The target was an AB hydrolase-1 domain-containing protein from Gammaproteobacteria.

Target sequence: MSKNFLLVHGAWQGAWVWNKIQPKLTAEGHTVKAIDLPGSGDDQTPATTVSLDAYARKIIDAASLLSAQGKVTLVGHSMGGAAITLAASLAPELFEKLIYVCAILPQNGESVAILGEQSQKLGTEGPVAQPLLDKGVLALVPEKIAPTFLNDYTESDVDTLLAQFKPQPIQPLMETVTLTEGFLNLPKAYIVCTKDLAISPKLQQQMAEKANVGTIYTLDAGHEPFFSQVEKLSEFLLKA

Starting minibinder sequence: SAADELIERLIELIDKLAEEGNFESAEAYLKFAIYIVRMGDEPEELKEKYFKLLIDAAKRLLKKKEEERARQ

Backbone model:
């Protein structure tokens, strides 16, 4: 059965993270779309105007177009988990399944910032960034990117990827979600990245269990499995 | 300013969560707010203003925690 995949990146990233995953999915006969969230990748929305609602709006609009071909399988990475959670809460009828890739999966009243603190309490330092407050963004500290996000990569891959990380709008990180019955009833899968130094793997397991996720996969990867584990990540997305 | 609005919003979230008895989340936002001010690029005078506001929020949070403990 062909699926309609909508792929949503995490903080500091863009649609480019999915560049190696997309052809693996289309080779299996699926329709695939990767988006840039507002203020990320090639999207030019001013960072000070970006909100979690704006993220959800972009996802819902893309899903609405894609849904002409059937309900959408919505995939979120990292911070993108909060964005897909809100989108599915607002418009559950567009989606048939949610897949969380080492992602934030919030309960009522939680946010990326709240869960980031919980991740730190579990011993994971997490991303290191300098806030640029009048610009409304967090800018990653350049020398900290590779140790945190690319700890499972070889030297030959790292330099190209480092150049693609961009400042992250702050406001979506602090906003909470209110879950809806439609979201709660959607089938969900979670892919735990066991070497993740941005979001504690222990927290990932806890979030998946609290949400009663139907399927939990374990992936031997850091926070950016898109290029370090192309084959296995693609396999899990196809099976989910 | 964008910085003023962000700090005000964080303080409102801290106070709301403390009023709801969600002290763990309120503390998480307080830590987040301290981090963005401490590590941020604002002039020292504005950082001092923001830290004073965050200290006041922390005092309100502690008062709410003590009130809740007293009811139990």
């Amino acid at each position: 059965m062909s699926k309609n995949f909508l792929l949503v990146h995490g903080a500091w990233q863009g649609a480019w993270v999915w560049n190696k995953i997309q052809p693996k999915l289309t080779a299996e006969g699926h329709t695939v779309k990767a988006i840039d969230l507002p203020g990320s990748g090639d999207d030019q929305t001013p960072a000070t105007t970006v909100s979690l609602d704006a993220y959800a709006r972009k996802i819902i609009d893309a899903a609405s177009l894609l849904s002409a071909q059937g309900k959408v399988t919505l995939v979120g990475h990292s911070m993108g988990g909060a964005a897909i959670t809100l989108a599915a809460s607002l418009a559950p009828e567009l989606f048939e399944k949610l897949i969380y890739v080492c992602a934030i999966l919030p309960q009522n009243g939680e946010s990326v910032a709240i869960l980031g603190e919980q991740s730190q309490k579990l011993g994971t330092e997490g991303p290191v960034a300098q806030p640029l407050l009048d610009k409304g963004v967090l800018a990653l500290v350049p020398e900290k990117i590779a140790p945190t996000f690319l700890n499972d990569y070889t030297e030959s891959d790292v330099d190209t990827l480092l150049a693609q990380f961009k400042p992250q709008p702050i406001q979506p990180l602090m906003e909470t979600v209110t879950l809806t019955e439609g979201f709660l009833n959607l089938p969900k899968a979670y892919i735990v990245c066991t070497k993740d130094l941005a979001i504690s793997p222990k927290l990932q397991q806890q979030m998946a269990e609290k949400a009663n996720v139907g399927t939990i996969y374990t992936l031997d990867a850091g926070h950016e499995p898109f290029f370090s584990q192309v084959e296995k990540l693609s396999e899990f997305l196809l099976k989910a | 300013s964008a910085a003023d609005e962000l700090i005000e919003r964080l303080i409102e979230l801290i106070d709301k969560l403390a009023e709801e008895g969600n002290f763990e989340s309120a503390e998480a936002y307080l830590k987040f707010a301290i981090y963005i001010v401490r590590m941020g690029d604002e002039p020292e005078e504005l950082k001092e203003k923001y830290f004073k506001l965050l200290i006041d929020a922390a005092k309100r949070l502690l008062k709410k925690k003590e009130e809740e403990r007293a009811r139990q």

Every structure and every statement about binding here came from computation, and none from experiment.

## Step 1: Position 58

Glycine in place of the binder's Ala58 left predicted affinity about the same. This position in helix 3 had no steady contact with the target before or after. Elsewhere, binder Arg9 packed on target Gln171, while binder Lys31 came near the like-charged target Lys121. The starting design remained the incumbent, the best design so far and the basis for the next substitution.

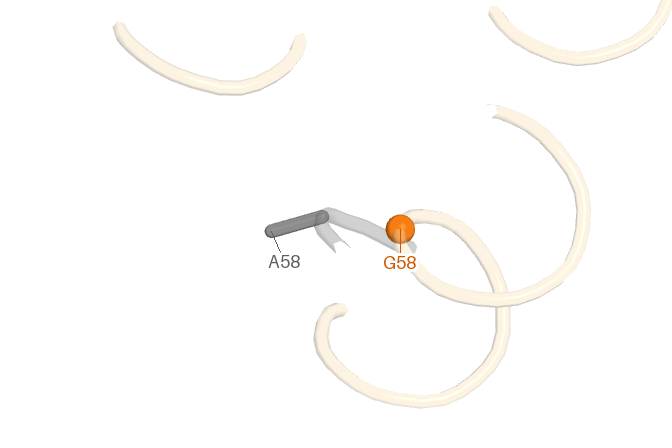
Glycine in place of Ala58, with the old side chain gray and the new orange; target residues, blue in the close-ups, are too distant to appear here. The close-ups each come from a single predicted structure, whose polar contacts are dashed; the text follows the consensus of the predictions, so the two can differ.

## Step 2: Position 36

With valine in place of Ile36 in helix 2, predicted binding was essentially unchanged. Both side chains packed on target Pro131 and Leu133, so the smaller branched residue apparently sufficed. Binder Asp41 lost its hydrogen bond to the backbone of target Leu133 at no evident cost. Isoleucine stayed.

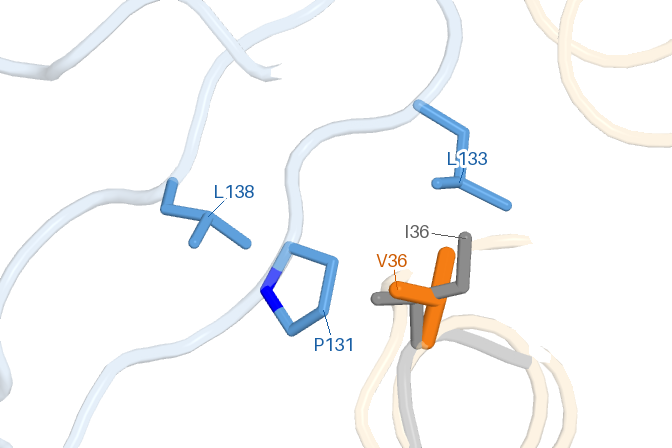
Valine in place of Ile36, beside target Pro131, Leu133 and Leu138.

## Step 3: Positions 10 and 32

Valine in place of Leu10, together with tyrosine in place of Phe32, was predicted to diminish binding. In the incumbent, Leu10 of helix 1 rested on target Met174, and Phe32 of helix 2 on target Ala113 and Ile170. The variant could not be placed reliably on the target. A shorter side chain or an added hydroxyl might each have disturbed this nonpolar patch, but the pair was discarded without their effects being separated.

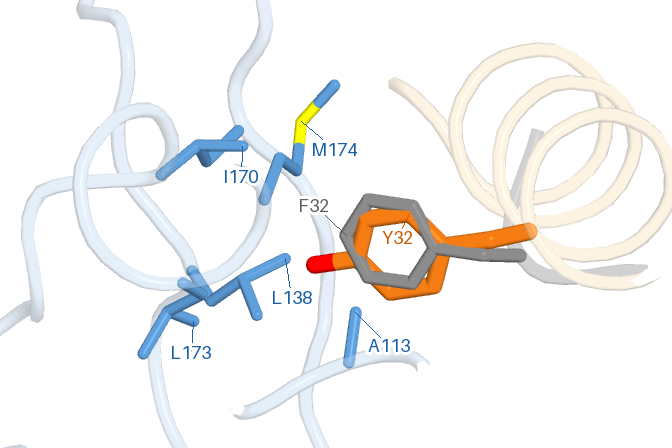
Tyrosine in place of Phe32, among target Ala113, Leu138, Ile170, Leu173 and Met174.

## Step 4: Position 39

Predicted affinity rose sharply with tyrosine in place of Met39. The methionine, at the end of helix 2, had packed on target Pro131, whereas the tyrosine only grazed Gln130 and Pro131. Aromatic rings often sit well against proline, but such light contact did not explain so large a gain. The Tyr39 design became the incumbent.

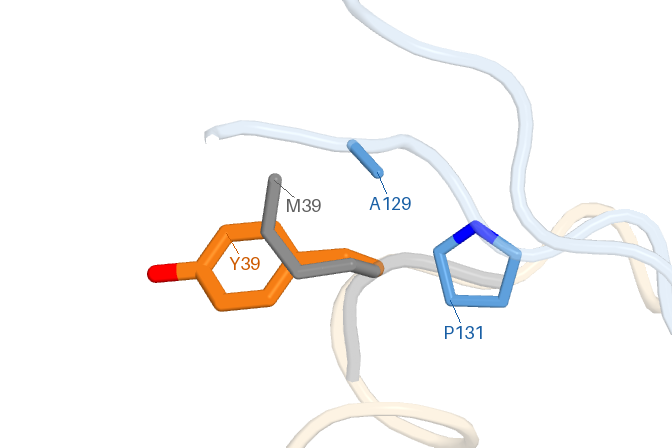
Tyrosine in place of Met39, near target Ala129 and Pro131.

## Step 5: Positions 25 and 41

Tyrosine in place of Ser25 and tryptophan in place of Asp41 made little difference to predicted binding. In helix 2, Ser25 had just brushed target Ile114; the tyrosine packed on Gly109, Glu110 and Ile114 and hydrogen-bonded to Glu110. In the binder's loop, Trp41 kept the contact with target Leu132, added Gln130 and formed a backbone-to-backbone hydrogen bond with Pro131.

However, the aspartate's hydrogen bond to the target Leu133 backbone disappeared, and binder Tyr35 came off target Pro131. Gains and losses may have cancelled, and the incumbent stood.

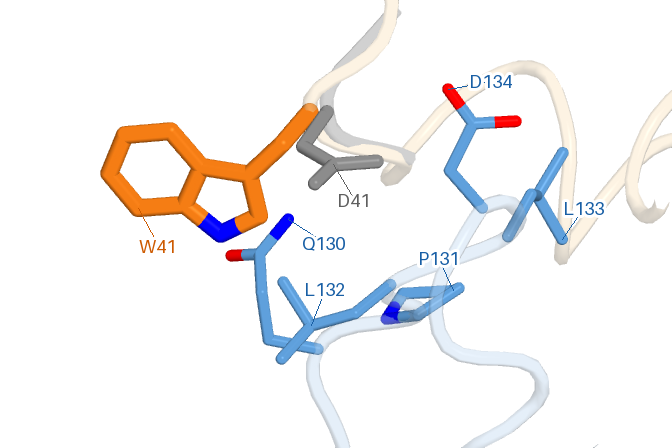
Tryptophan in place of Asp41, along the target stretch from Gln130 to Asp134.

## Step 6: Position 3

Tyrosine in place of Ala3 was predicted to diminish binding greatly. Either residue packed on target Leu133 from the start of helix 1, but with tyrosine the neighboring binder Ala2 lost contact with target Asp134. The bulky ring may have pushed this end of the helix away. Alanine was retained.

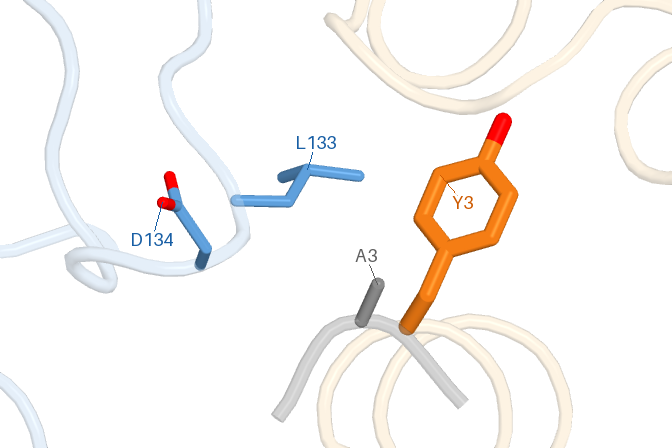
Tyrosine in place of Ala3, next to target Leu133 and Asp134.

## Step 7: Position 10

When methionine was put in place of Leu10, predicted affinity fell. The new side chain still packed on target Met174, but binder Tyr29 lost its hydrogen bond to target Ser111. Branched leucine may have supported that neighborhood better than flexible methionine did, and it stayed in the design.

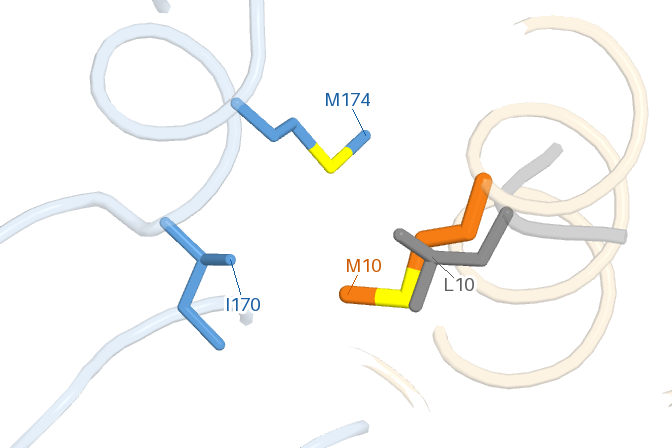
Methionine in place of Leu10, with target Ile170 and Met174.

## Step 8: Positions 9 and 41

Asparagine in place of Arg9, combined with glutamate in place of Asp41, brought a steep fall in predicted affinity. Position 9 in helix 1 made only glancing contacts, with target Gln171 and Glu175 before and Gln171 and Met174 after. Glu41 packed on target Gln130 and Leu132 but lacked the aspartate's hydrogen bond to the Leu133 backbone, which binder Glu42 now engaged.

That bond had been lost harmlessly before, so it was a weak explanation. Removing a positive charge near target Glu175 might have contributed. Neither substitution was kept.

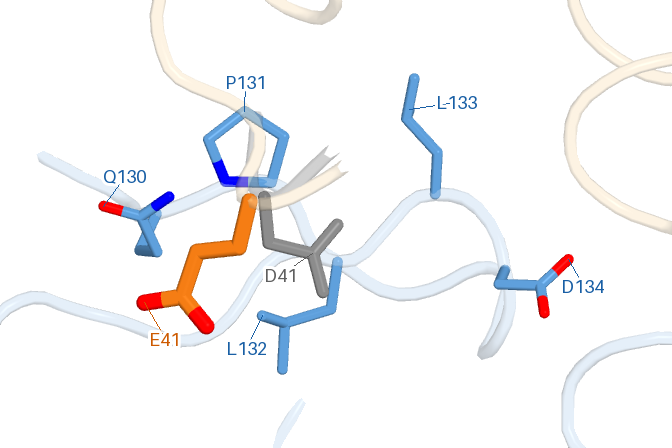
Glutamate in place of Asp41, beside target Gln130, Pro131, Leu132, Leu133 and Asp134.

## Step 9: Positions 25 and 42

Arginine in place of Ser25 and tryptophan in place of Glu42 were together predicted to diminish binding substantially. Arg25 reached further than serine, packing on target Ile114 and hydrogen-bonding to the backbones of Asn108 and Gly109. In the loop, Trp42 still packed on target Leu133 and removed the pairing of like charges with Asp134.

These changes looked favorable, and although binder Asp41 lost its bond to the target Leu133 backbone, the contacts did not account for the drop. The incumbent was unchanged.

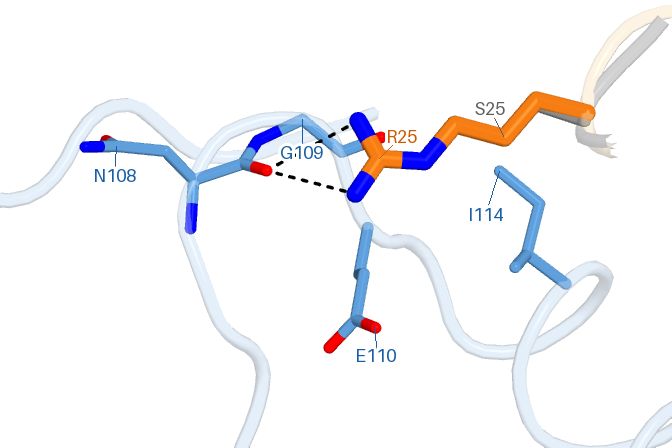
Arginine in place of Ser25, near target Asn108, Gly109, Glu110 and Ile114.

## Step 10: Position 36

Valine in place of Ile36, this time alongside Tyr39, left predicted affinity roughly level. The incumbent's isoleucine packed only on target Pro131, while valine also touched Leu133. As in step 2, the site seemed to tolerate the smaller residue without rewarding it, so valine was not adopted.

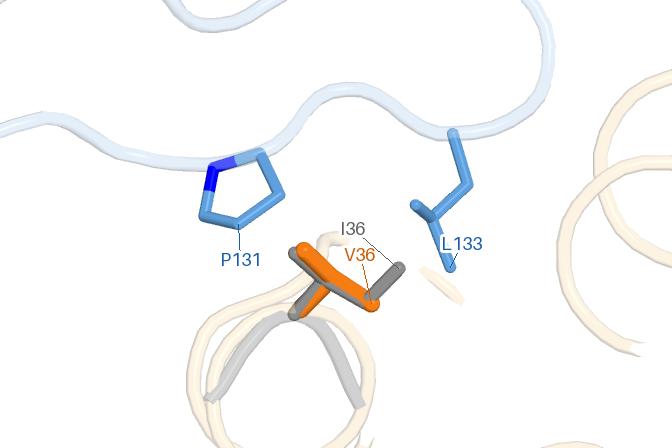
Valine in place of Ile36, against target Pro131 and Leu133.

## Step 11: Positions 40 and 42

Predicted affinity fell a long way with phenylalanine in place of Gly40 and lysine in place of Glu42. In the incumbent's loop, Gly40 skimmed target Pro131 and Leu133, and Glu42 packed on Leu133 near Asp134. Lysine could in principle have complemented that aspartate, but the variant yielded no dependable bound structure. A large ring where glycine had been may have strained the turn. Both substitutions were dropped.

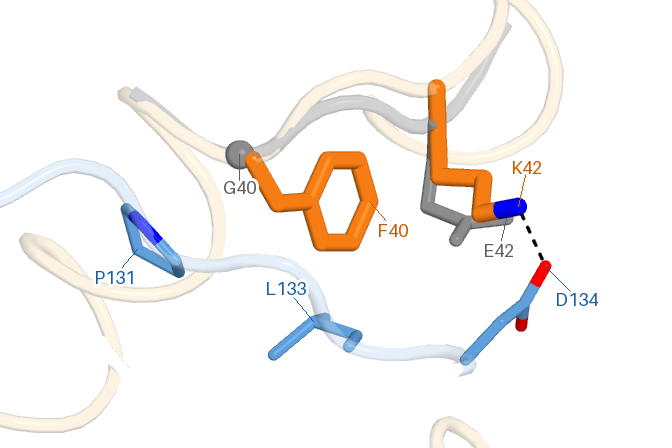
Phenylalanine in place of Gly40 and lysine in place of Glu42, with target Pro131, Leu133 and Asp134.

## Step 12: Position 10

Glycine in place of Leu10 was predicted to diminish binding severely. Packing on target Met174 dwindled to a faint touch, and the hydrogen bond from binder Tyr29 to target Ser111 vanished, as it had with methionine. Glycine removes nonpolar bulk and tends to destabilize helices, so both packing and fold may have suffered. Leu10 remained.

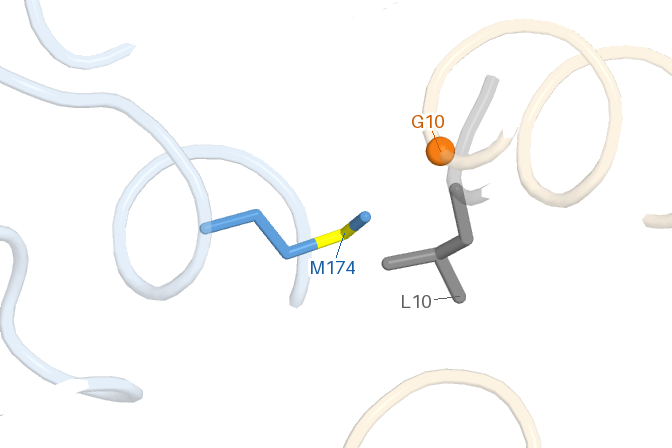
Glycine in place of Leu10, opposite target Met174.

## Step 13: Position 40

With proline in place of Gly40, predicted affinity fell markedly. The proline made no lasting target contact. Binder Asp41 lost both its packing on target Leu132 and its bond to the Leu133 backbone, and binder Tyr35 left target Pro131. Consistent with step 11, this turn probably needed a backbone shape that glycine adopts most easily. The incumbent kept its glycine.

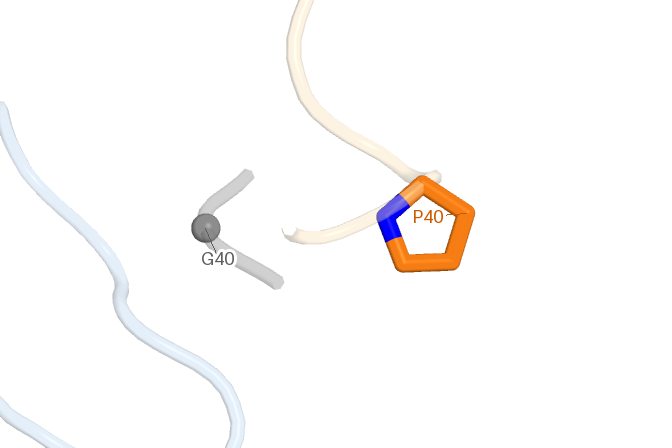
Proline in place of Gly40, with the old binder laid onto the new pose and no target residue near enough to draw.

## Step 14: Positions 28 and 32

Tyrosine in place of Ala28 plus tryptophan in place of Phe32 produced a large fall in predicted affinity. In helix 2, Ala28 had packed on target Ile114 and Glu117. Tyr28 kept Ile114 and hydrogen-bonded to target Ser111 and the Met174 backbone, while binder Tyr29 lost its own bond to Ser111. Trp32 kept target Ala113 but traded Ile170 for Met174, and binder Leu6 came off both Ile170 and Met174.

The enlarged side chains seemed to shift the binder on the target, at a cost that new hydrogen bonds did not repay. The pair was set aside.

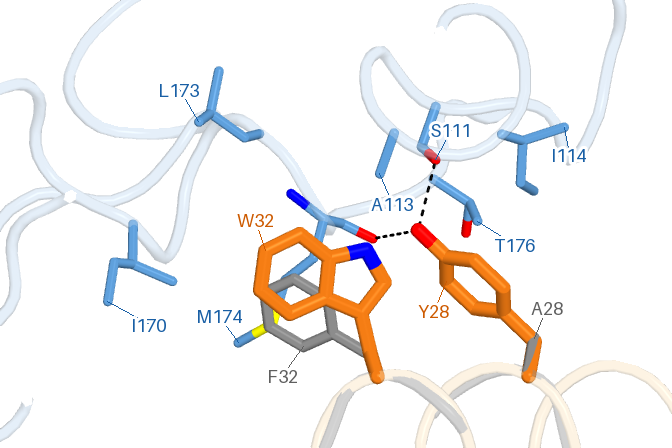
Tyrosine in place of Ala28 and tryptophan in place of Phe32, with the old binder laid onto the new pose, near target Ser111, Ala113, Ile114, Ile170 and Met174.

## Step 15: Positions 6 and 28

Lysine in place of Leu6 and methionine in place of Ala28 were predicted to diminish binding heavily. Leu6 had covered target Ile170 and Met174, and Ala28 had fitted against target Ile114 and Glu117. No trustworthy arrangement of the new complex emerged. A charge on the nonpolar patch, crowding at position 28, or both could have been responsible. The incumbent carried on.

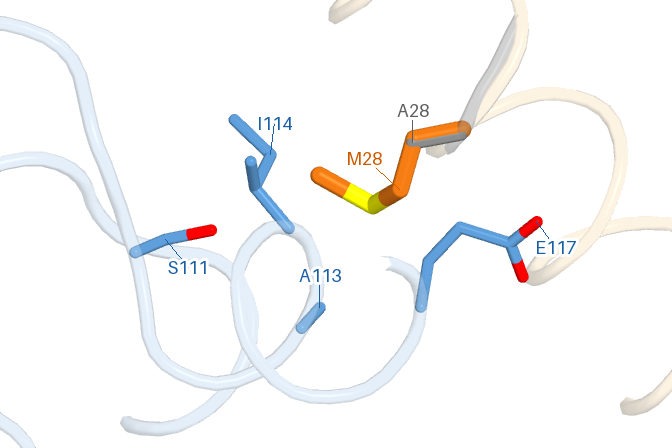
Methionine in place of Ala28, with the variant laid onto the earlier design's pose, beside target Ser111, Ala113, Ile114 and Glu117.

## Step 16: Position 2

Tyrosine in place of Ala2 was predicted to boost binding. Alanine had packed on target Asp134, whereas the ring reached Thr48 and Gly136, and binder Lys31 also settled against target Glu117. Unlike neighboring position 3, this site apparently had room for an aromatic group to lie on additional target surface. Tyr2 joined Tyr39 in the new incumbent.

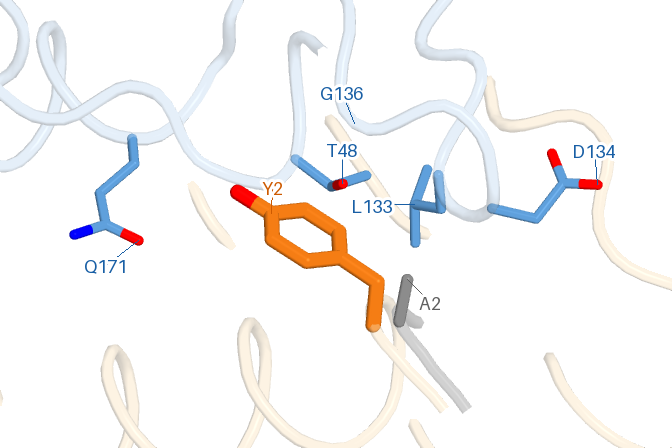
Tyrosine in place of Ala2, among target Thr48, Leu133, Asp134, Gly136 and Gln171.

## Step 17: Positions 9 and 32

Predicted affinity held about steady with leucine in place of Arg9 and isoleucine in place of Phe32. In this incumbent, Arg9 hydrogen-bonded to target Gln171 and packed on Met174; leucine merely packed on Gln171. Ile32 kept target Ala113 and exchanged Ile170 for Met174.

Binder Leu6 lost target Met174, and binder Ser25 and Ala28 lost Ile114, while binder Ile36 gained Leu133. The nonpolar contacts seemed able to rearrange at little net cost, but the substitutions were not carried forward.

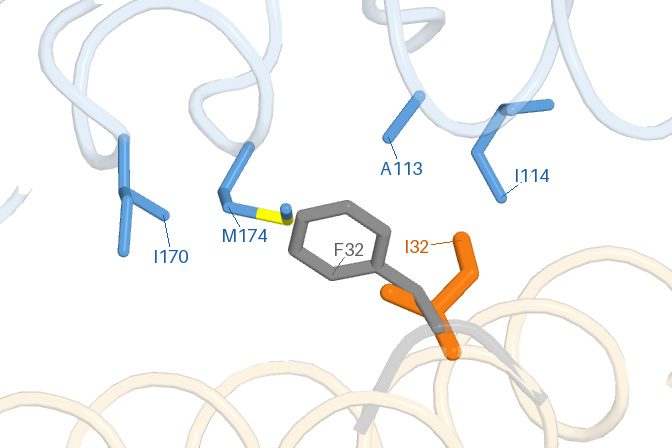
Isoleucine in place of Phe32, facing target Ala113, Ile114, Ile170 and Met174.

## Step 18: Positions 25 and 36

Histidine in place of Ser25, paired with leucine in place of Ile36, made predicted affinity rise. His25 packed on target Ile114, as serine had in the incumbent. Ile36 had rested on target Pro131 alone, but leucine also reached Leu133 and Ile170. Branching further from the backbone may have let it bridge these nonpolar residues, although its contribution was not separated from the histidine's. Both substitutions were kept.

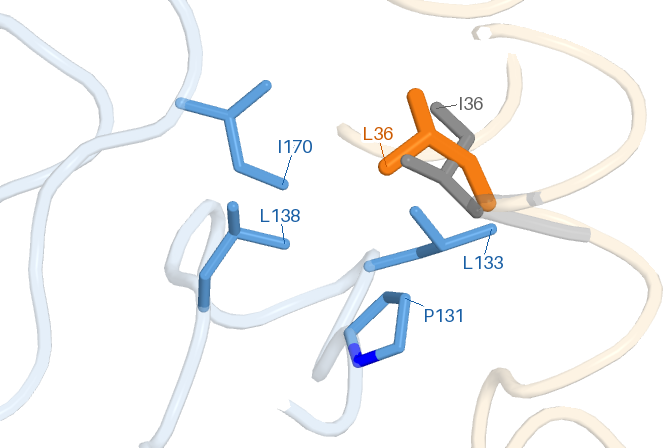
Leucine in place of Ile36, among target Pro131, Leu133, Leu138 and Ile170.

## The final design and what the target favored

The best design carried Tyr2, His25, Leu36 and Tyr39. It had a confidently modelled interface and was predicted to bind far better than the starting minibinder.

Final sequence: SYADELIERLIELIDKLAEEGNFEHAEAYLKFAIYLVRYGDEPEELKEKYFKLLIDAAKRLLKKKEEERARQ

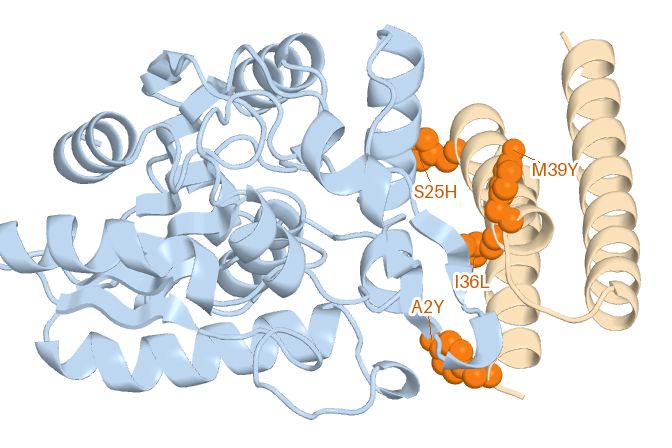
The whole final complex, with the target pale blue, the binder pale orange and the side chains that differ from the start as orange spheres.

The predictions favored a nonpolar center, with binder Leu6, Leu10, Phe32 and Leu36 covering target Ala113, Pro131, Leu133, Ile170 and Met174. Leucine was preferred at position 10, while position 36 accepted isoleucine or valine and did best as leucine paired with His25. Around that center, binder Tyr29 hydrogen-bonded to target Ser111 and the Met174 backbone, Lys31 formed a salt bridge with Glu117, and Tyr35 and Asp41 bonded to the backbone of the target's strand. These four were retained contacts rather than individually tested requirements.

At the edges of the interface, the predictions favored tyrosine at binder positions 2 and 39, each supported by a single substitution. They favored keeping Ala3 small and Gly40 flexible. On the weaker evidence of paired substitutions, they also argued against bulk at position 28, charge at position 6 and replacing Glu42. Extra contacts alone did not raise predicted affinity, and added bulk was best avoided wherever it displaced the packing already there.